# Designing a minibinder for a bacterial VOC domain protein

The target is a bacterial protein containing a VOC (vicinal oxygen chelate) domain. The site is a stretch of β-sheet and its neighbouring loops, approached here by an 83-residue helical minibinder.

Target sequence: MFENSIMMATLPASDLERARRFWHDVLGLDPVRSDWGGDFYAVGGSGVLVYESQFAGTNKATALSIMTDDLDRDMAALRAKGVAFHDYDLPGLTTTDGVVDMDGERGAWFDDSEGNIIALAQPTRVTMDEARGMLSAAGA

Starting binder sequence: GYYAEARREILSVLEELMRREGLSEEEKREFLRENAGDVEELIQFVKRKKEAGQRLTMFELLGVLLTARSLVKEFARRKAAER

Modelled complex:
């Protein structure tokens, strides 16, 4: 099923212009297509459609995850752009300088301009080449 | 079994969160009665992961913990307003 299909994530925004500024200024990305249905961003082999919804910012789950080869580098770059990372102190999940270290990965979370929770995740037991290989094998 | 393990883990999280909010023992019992359905959903989620032989990912764990915290904070806020 879906052999000739393309999957993309959909991400709500209560203010598309504010979201577009965040994607441009903070994430360094511009839409490859925009219409009244939303802004589409091409990211690697897939993409994200950012669309208008009054429910933006209401999801307690991670809405988007970015796998990185260097969490500390990317956190520093995002902080320089004004991003504040969540400091969680929850039973079983405590961040140190915004980072949780769990078996096999390190993670950090921030909000986009619309209140969506975005994660940075760095695998610590595999290289990025190995992680990309897993995605290619799943797609094969 | 797996239900009992999951229940113990979820209740342990909720107990610590309620302790942080300063809830009395009576208020803790009231929380569990009023939120029994939502608490059961958290327990069932953890139970299903255990049945599958899987650990929670950091995404799943954060979601469970933020949900638990939200339930406790909403209850605590309401109880504080009643005082």
């Amino acid at each position: 099923m879906f052999e000739n299909s393309i999957m993309m994530a959909t991400l709500p925004a209560s203010d598309l212009e504010r979201a577009r500024r965040f994607w441009h200024d903070v994430l360094g990305l511009d839409p490859v297509r925009s219409d009244w249905g939303g802004d589409f961003y091409a990211v690697g082999g897939s993409g994200v459609l950012v669309y208008e919804s009054q429910f933006a910012g209401t999801n307690k789950a991670t809405a988007l995850s970015i796998m990185t080869d260097d969490l500390d580098r990317d956190m520093a770059a995002l902080r320089a752009k004004g991003v504040a990372f969540h400091d969680y102190d929850l039973p079983g999940l405590t961040t140190t300088d915004g980072v949780v270290d769990m078996d096999g990965e390190r993670g950090a979370w921030f909000d986009d301009s619309e209140g969506n929770i975005i994660a940075l995740a760095q695998p610590t037991r595999v290289t990025m080449d190995e992680a990309r290989g897993m995605l290619s094998a799943a797609g094969a | 079994g797996y239900y009992a393990e999951a229940r113990r883990e979820i209740l342990s999280v909720l107990e610590e969160l309620m302790r942080r909010e300063g809830l009395s023992e009576e208020e803790k019992r009231e929380f569990l009665r009023e939120n029994a359905g939502d608490v059961e959903e958290l327990i069932q989620f953890v139970k299903r992961k255990k049945e599958a032989g899987q650990r929670l990912t950091m995404f799943e764990l954060l979601g469970v913990l933020l949900t638990a915290r939200s339930l406790v904070k909403e209850f605590a806020r309401r109880k504080a307003a009643e005082r």

At the start, binder helix 3 lays Met58 and Phe59 against the sheet, while Leu61, Leu62, Leu65 and Arg69 meet the target loop running from Tyr88 to Leu93. Binder helix 1 contacts Asp89 and Pro91 of that same loop. Just before helix 3, binder Arg55 forms a salt bridge with target Asp103.

All structures and binding outcomes here are computed rather than measured. Each design makes one substitution in the binder and is compared with the reference, the best design up to that point.

## Helix 3 and the loop leading into it

Is the L56K design better, worse or the same as the starting reference at binding the target?

Prediction: About the same. Binder Leu56 sits in the loop before helix 3 and only grazes target Met102, as does the lysine. So marginal a contact seems to leave room for either a hydrophobic or a charged side chain. Leucine stays.

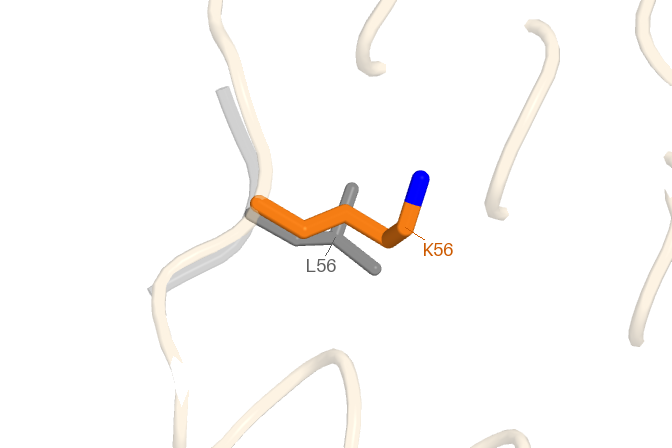
Close-up of L56K, with the old side chain gray and the new one orange; target residues, blue in these close-ups, are too distant to appear here. The close-ups each come from a single predicted structure, whose polar contacts are dashed; the discussion ignores those that don't recur across predictions.

What is L62F likely to do to binding?

Prediction: Likely diminish it greatly. Binder Leu62, on helix 3, nestles against target Tyr88, Leu93 and Trp109. With phenylalanine, the binder cannot be placed reliably on the target. The ring may fit this hydrophobic patch poorly, though there are no dependable new contacts to confirm it.

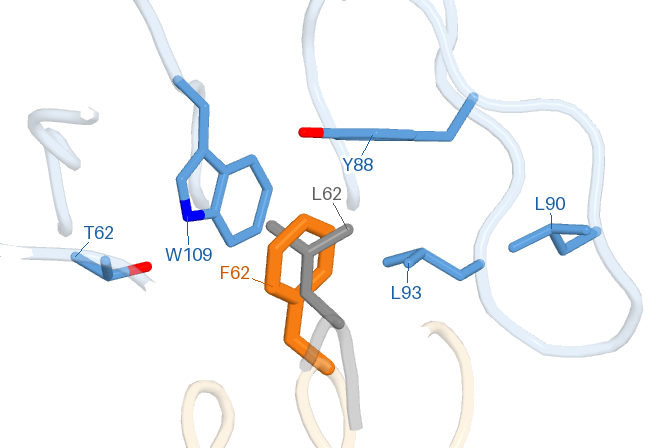
L62F with target Thr62, Tyr88, Leu90, Leu93 and Trp109.

Does the R69Q design bind less well than the reference?

Prediction: No, it binds better. Farther along helix 3, both arginine and glutamine rest against target Leu90, so the contacts do not explain the gain. A shorter, uncharged side chain may be more comfortable beside that hydrophobic residue. R69Q is carried forward in the new reference.

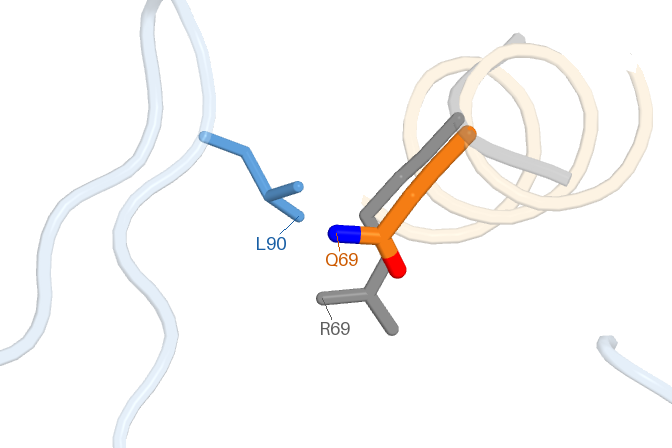
R69Q beside target Leu90.

How does binding shift, if at all, with G63N?

Prediction: It shifts upward. Binder Gly63 brushes target Lys60, whereas the asparagine has no lasting target partner. Elsewhere, binder Arg20 gains a salt bridge with target Asp89, and binder Leu66 settles against target Leu90. The benefit may be indirect, with the removal of a flexible glycine steadying helix 3. G63N joins the reference.

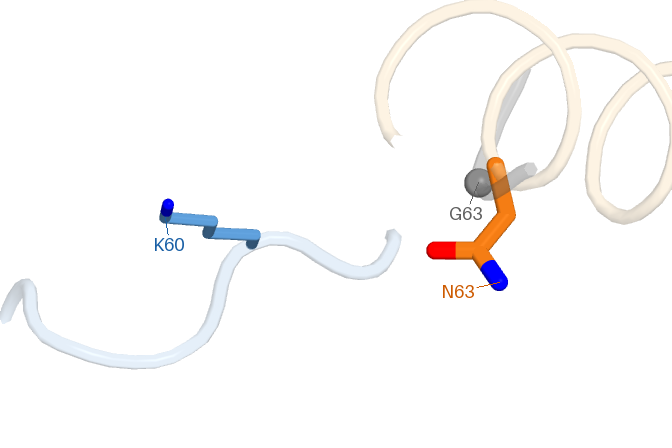
G63N with target Lys60.

If T57W were the only difference from the reference, would binding remain the same?

Prediction: No, it would decrease. In the binder loop, Thr57 skims target Met102, while tryptophan skims target Glu105. New hydrogen bonds link binder Arg55 to the backbone of target Asp103, and the backbone of binder Met58 to Glu105. However, binder Leu65 loses target Pro91, suggesting that the bulky ring alters how helix 3 sits. Threonine stays.

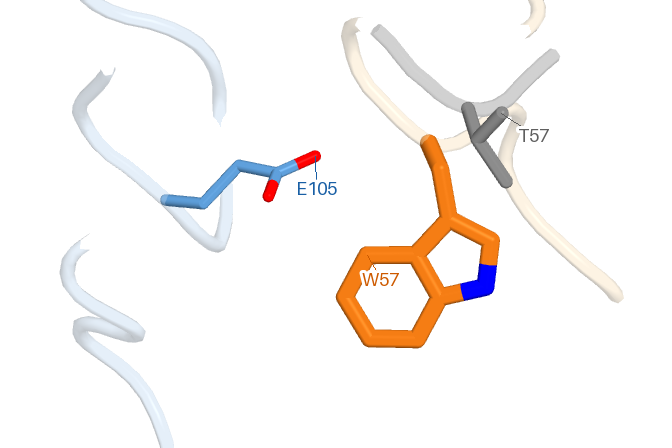
T57W beside target Glu105.

## The helix 1 contact and the target sheet

For binding the target, is E16Y better, worse or the same as the reference?

Prediction: Far worse. Binder Glu16 lies against target Pro91, along with its helix 1 neighbours Val13 and Leu17. Aromatic rings often stack well on proline, yet the tyrosine design yields no trustworthy bound arrangement. Either added bulk or lost charge could be responsible.

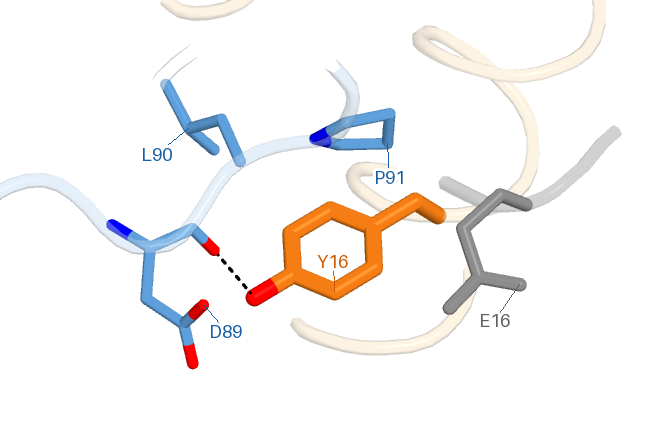
E16Y with target Asp89, Leu90 and Pro91.

What effect is F59Y likely to have on binding?

Prediction: Likely enhance it. In the reference, binder Phe59 on helix 3 presses against target Thr62 and Ser65. Tyrosine keeps both contacts and adds a hydrogen bond to Ser65. Both target residues bear hydroxyl groups, so a ring with a polar tip plausibly suits them better. The reference now carries R69Q+G63N+F59Y.

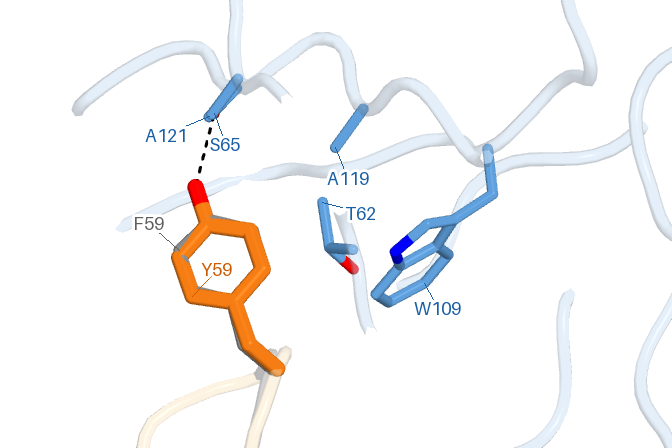
F59Y with target Thr62, Ser65, Trp109, Ala119 and Ala121.

## Along helices 3 and 2

Does K73E leave the binder holding the target less well than the reference does?

Prediction: No, about as well. Neither lysine nor glutamate at this helix 3 position keeps a contact with the target, which probably explains why reversing the charge matters so little. Binder Arg55 gains a hydrogen bond to the backbone of target Asp103, without evident benefit. The substitution is not kept.

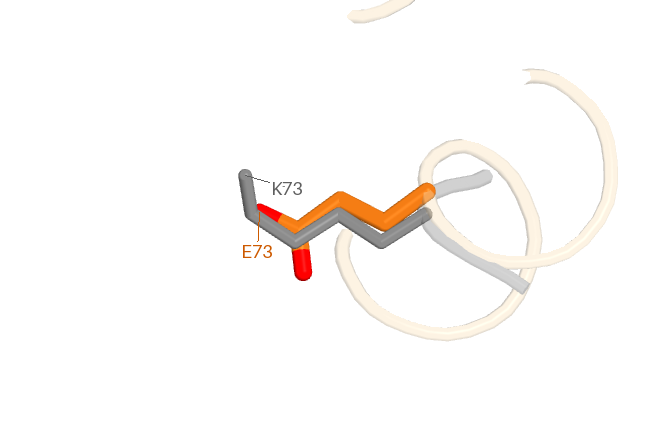
K73E, with no target residue near enough to draw.

Which way, if any, does binding shift with T67D?

Prediction: It doesn't shift appreciably. Binder Thr67 belongs to helix 3 but has no regular partner on the target, and neither does aspartate. The added charge appears to lie outside the interface, and the reference is unchanged.

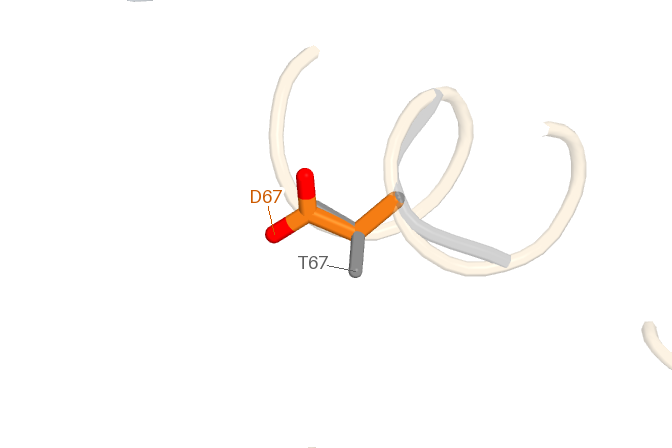
T67D, with no target residue within drawing distance.

With E26A as the only difference from the reference, would binding stay the same?

Prediction: Yes, about the same. On binder helix 2, neither glutamate nor alanine engages the target consistently. Alanine suits helices, and trimming this side chain apparently takes nothing from the interface. Glutamate stays.

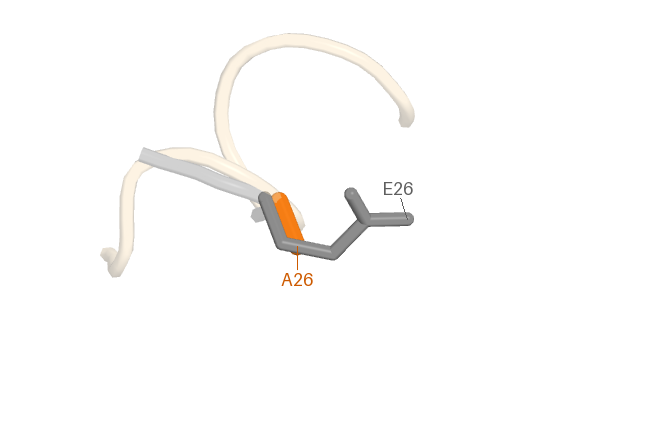
E26A, with no target residue close enough to show.

## Helix 3 and its preceding loop, facing the sheet

Is Y59T better, worse or the same as the reference for binding?

Prediction: Worse. Threonine still touches target Thr62 but gives up the tyrosine's packing and hydrogen bond with target Ser65. It has a hydroxyl too, but presumably lacks the reach. Binder Met58 trades target Met102 for Val100 and gains a backbone hydrogen bond to target Glu105. Binder Arg20 also loses its salt bridge to target Asp89, and binder Leu65 leaves target Gly92. Tyrosine is retained.

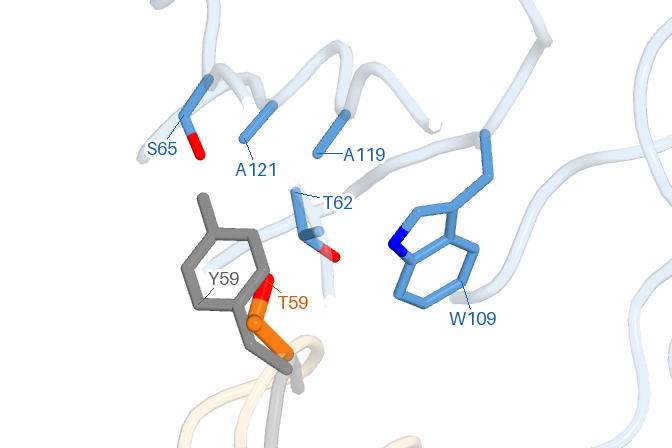
Y59T with target Thr62, Ser65, Trp109, Ala119 and Ala121.

What is M58I likely to do to binding?

Prediction: Likely diminish it. Binder Met58 stretches across target Met102, Glu105, Gly107, Trp109 and Ala121. Isoleucine loses Gly107 and Ala121, and binder Leu65 parts from target Gly92. Those small strand residues probably leave a recess that long, flexible methionine can enter and a shorter, branched side chain cannot.

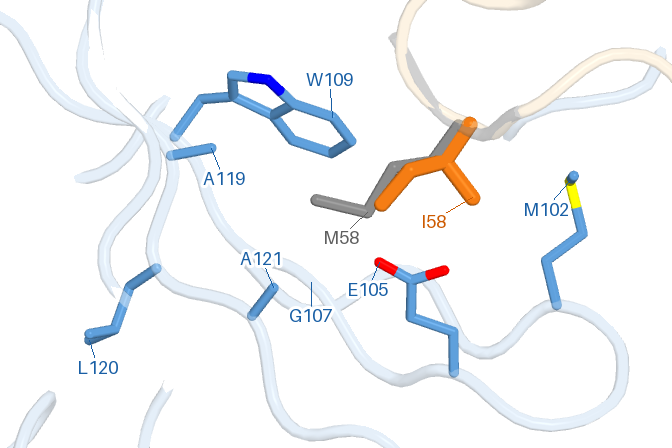
M58I with target residues including Met102, Glu105, Gly107, Trp109 and Ala121.

Does the L62G design bind less well than the reference?

Prediction: Yes, far less well. Glycine removes the side chain that meets target Tyr88, Leu93 and Trp109, and no convincing complex emerges. Leaving that hydrophobic patch unfilled and loosening helix 3 are both plausible causes.

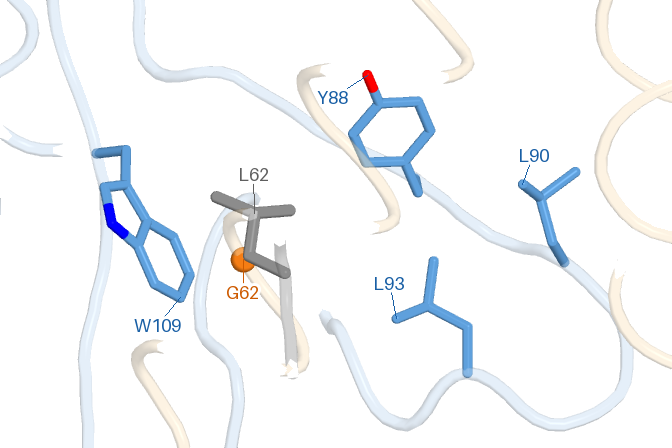
L62G with target Tyr88, Leu90, Leu93 and Trp109.

How does L62I shift binding, if at all?

Prediction: It shifts downward. Isoleucine meets target Tyr88, Leu93 and Trp109 just as leucine does, but its neighbours adjust. Binder Tyr59 gains target Trp109, while binder Met58 loses target Ala121 and binder Leu65 loses target Pro91 and Gly92. Branching closer to the backbone may nudge the helix out of position, even with the same side-chain volume.

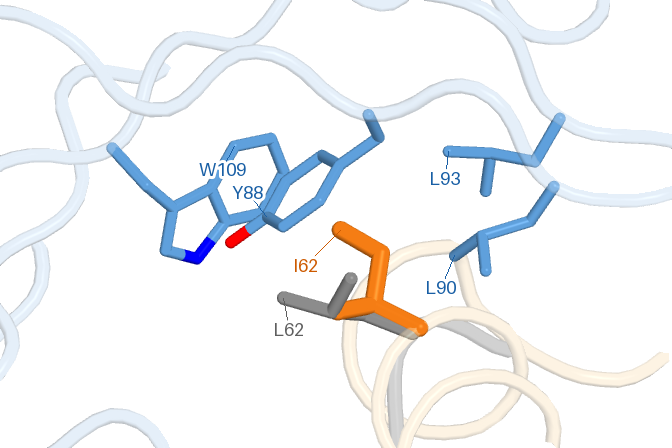
L62I amid target Tyr88, Leu90, Leu93 and Trp109.

If M58W alone set a design apart from the reference, would binding remain the same?

Prediction: No, it would decrease sharply. Tryptophan keeps target Met102, Gly107, Trp109 and Ala121, loses Glu105, and picks up Val100 and Arg106. Binder Leu65 also loses target Gly92. The contacts alone do not explain so large a drop, but a broad, rigid ring may sit awkwardly where methionine can bend to fit.

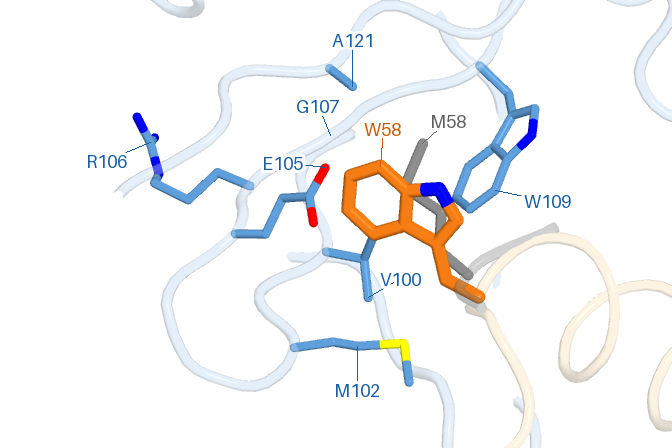
M58W with target Val100, Met102, Glu105, Arg106, Gly107, Trp109 and Ala121.

Does M58V make binding better, worse or the same?

Prediction: Far worse. Of methionine's target partners, valine keeps only Met102 and Trp109. Binder Tyr59 moves its packing from target Ser65 to Trp109, binder Leu61 loses target Met102, and binder Leu65 loses target Gly92. Valine is shorter than isoleucine and fares worse, supporting the idea that this position needs reach.

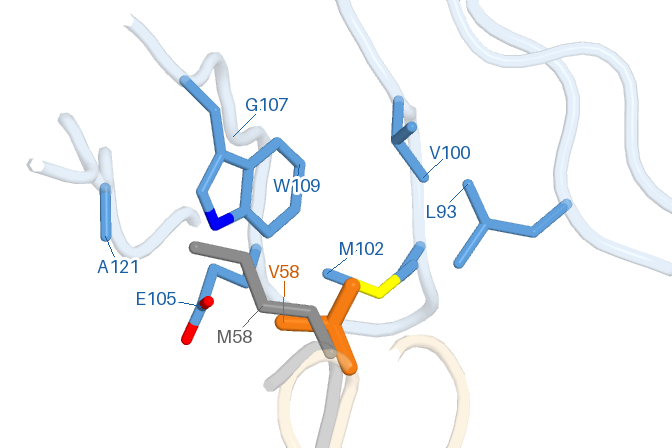
M58V with target residues including Met102, Glu105, Gly107, Trp109 and Ala121.

What would L62P likely do to binding?

Prediction: Likely diminish it severely. Where leucine lies against target Tyr88, Leu93 and Trp109, proline leaves the binder's placement uncertain. Proline lacks the backbone hydrogen used in helical hydrogen bonds, so it may distort helix 3 as well as fit the patch poorly.

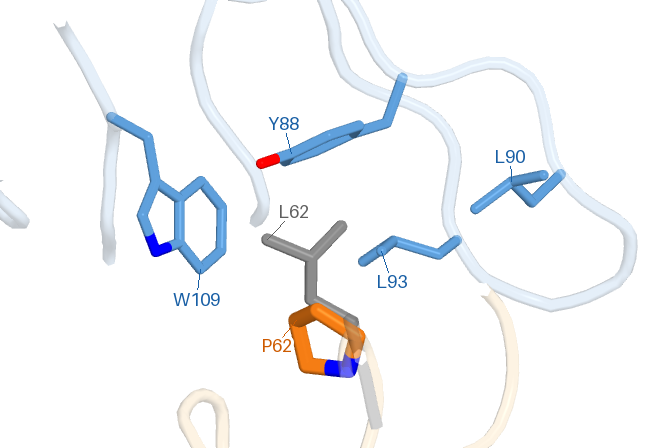
L62P alongside target Tyr88, Leu90, Leu93 and Trp109.

Does the T57Y design bind the target less well than the reference?

Prediction: Yes, much less well. Binder Thr57 has only a glancing contact with target Met102, and tyrosine adds another with target Glu105. Binder Arg55 switches its salt bridge from target Asp103 to Glu105, while meeting target Gly104 and hydrogen bonding to the Asp103 backbone. Binder Arg20 loses its salt bridge with target Asp89, and binder Met58 loses Met102. As with tryptophan, a ring here seems to disturb other contacts while offering little itself.

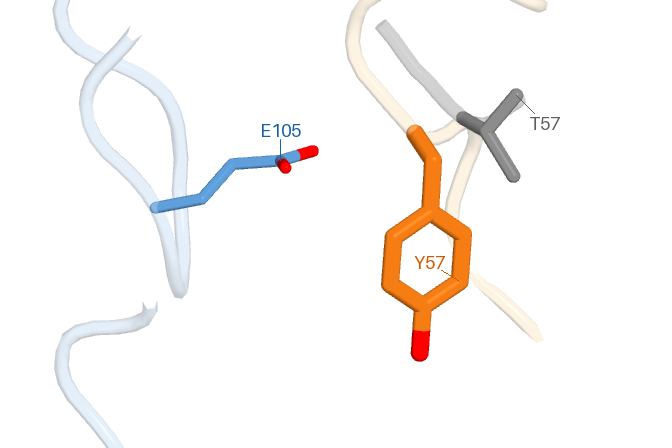
T57Y beside target Glu105.

## The whole interface

The best design overall is R69Q+G63N+F59Y. It is predicted to bind far better than the starting design, and its interface is modelled with confidence.

Final binder sequence: GYYAEARREILSVLEELMRREGLSEEEKREFLRENAGDVEELIQFVKRKKEAGQRLTMYELLNVLLTAQSLVKEFARRKAAER

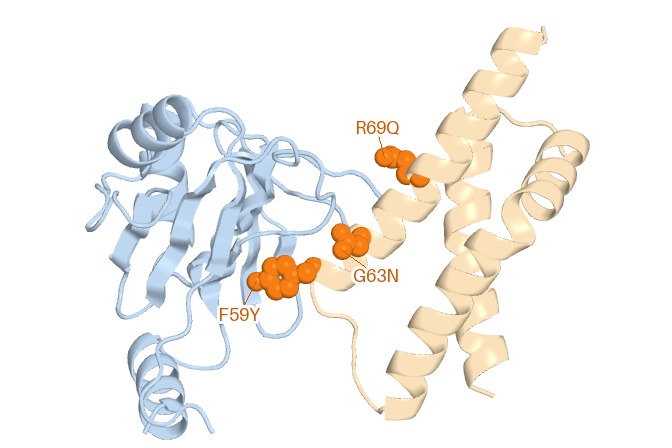
The whole final complex, with the target pale blue, the binder pale orange and the side chains changed by R69Q+G63N+F59Y as orange spheres.

What does this target want from a binder?

The predictions favor a closely fitted, largely hydrophobic face on helix 3. Binder position 58 does best with long, flexible methionine reaching target Gly107 and Ala121. Position 62 does best with leucine against target Tyr88, Leu93 and Trp109, where even isoleucine falls short. At position 59, tyrosine offers both a ring for packing and a hydroxyl that reaches target Ser65.

Around this core, the predictions favor glutamine over arginine at binder position 69, beside target Leu90, and asparagine over glycine at position 63, probably for indirect reasons. Binder Leu61, Leu65 and Leu66 cover the target's hydrophobic loop, helix 1 gathers around target Pro91, and binder Arg20 and Arg55 pair with target Asp89 and Asp103, respectively. Of these supporting contacts, only that of binder Glu16 is tested by substitution.

The predictions argue against aromatic rings at binder position 57, tyrosine at 16, β-branched residues or tryptophan at 58, threonine at 59, and changes of size or shape at 62. The substitutions tried at 26, 56, 67 and 73, which have little or no target contact, leave predicted binding about where it is.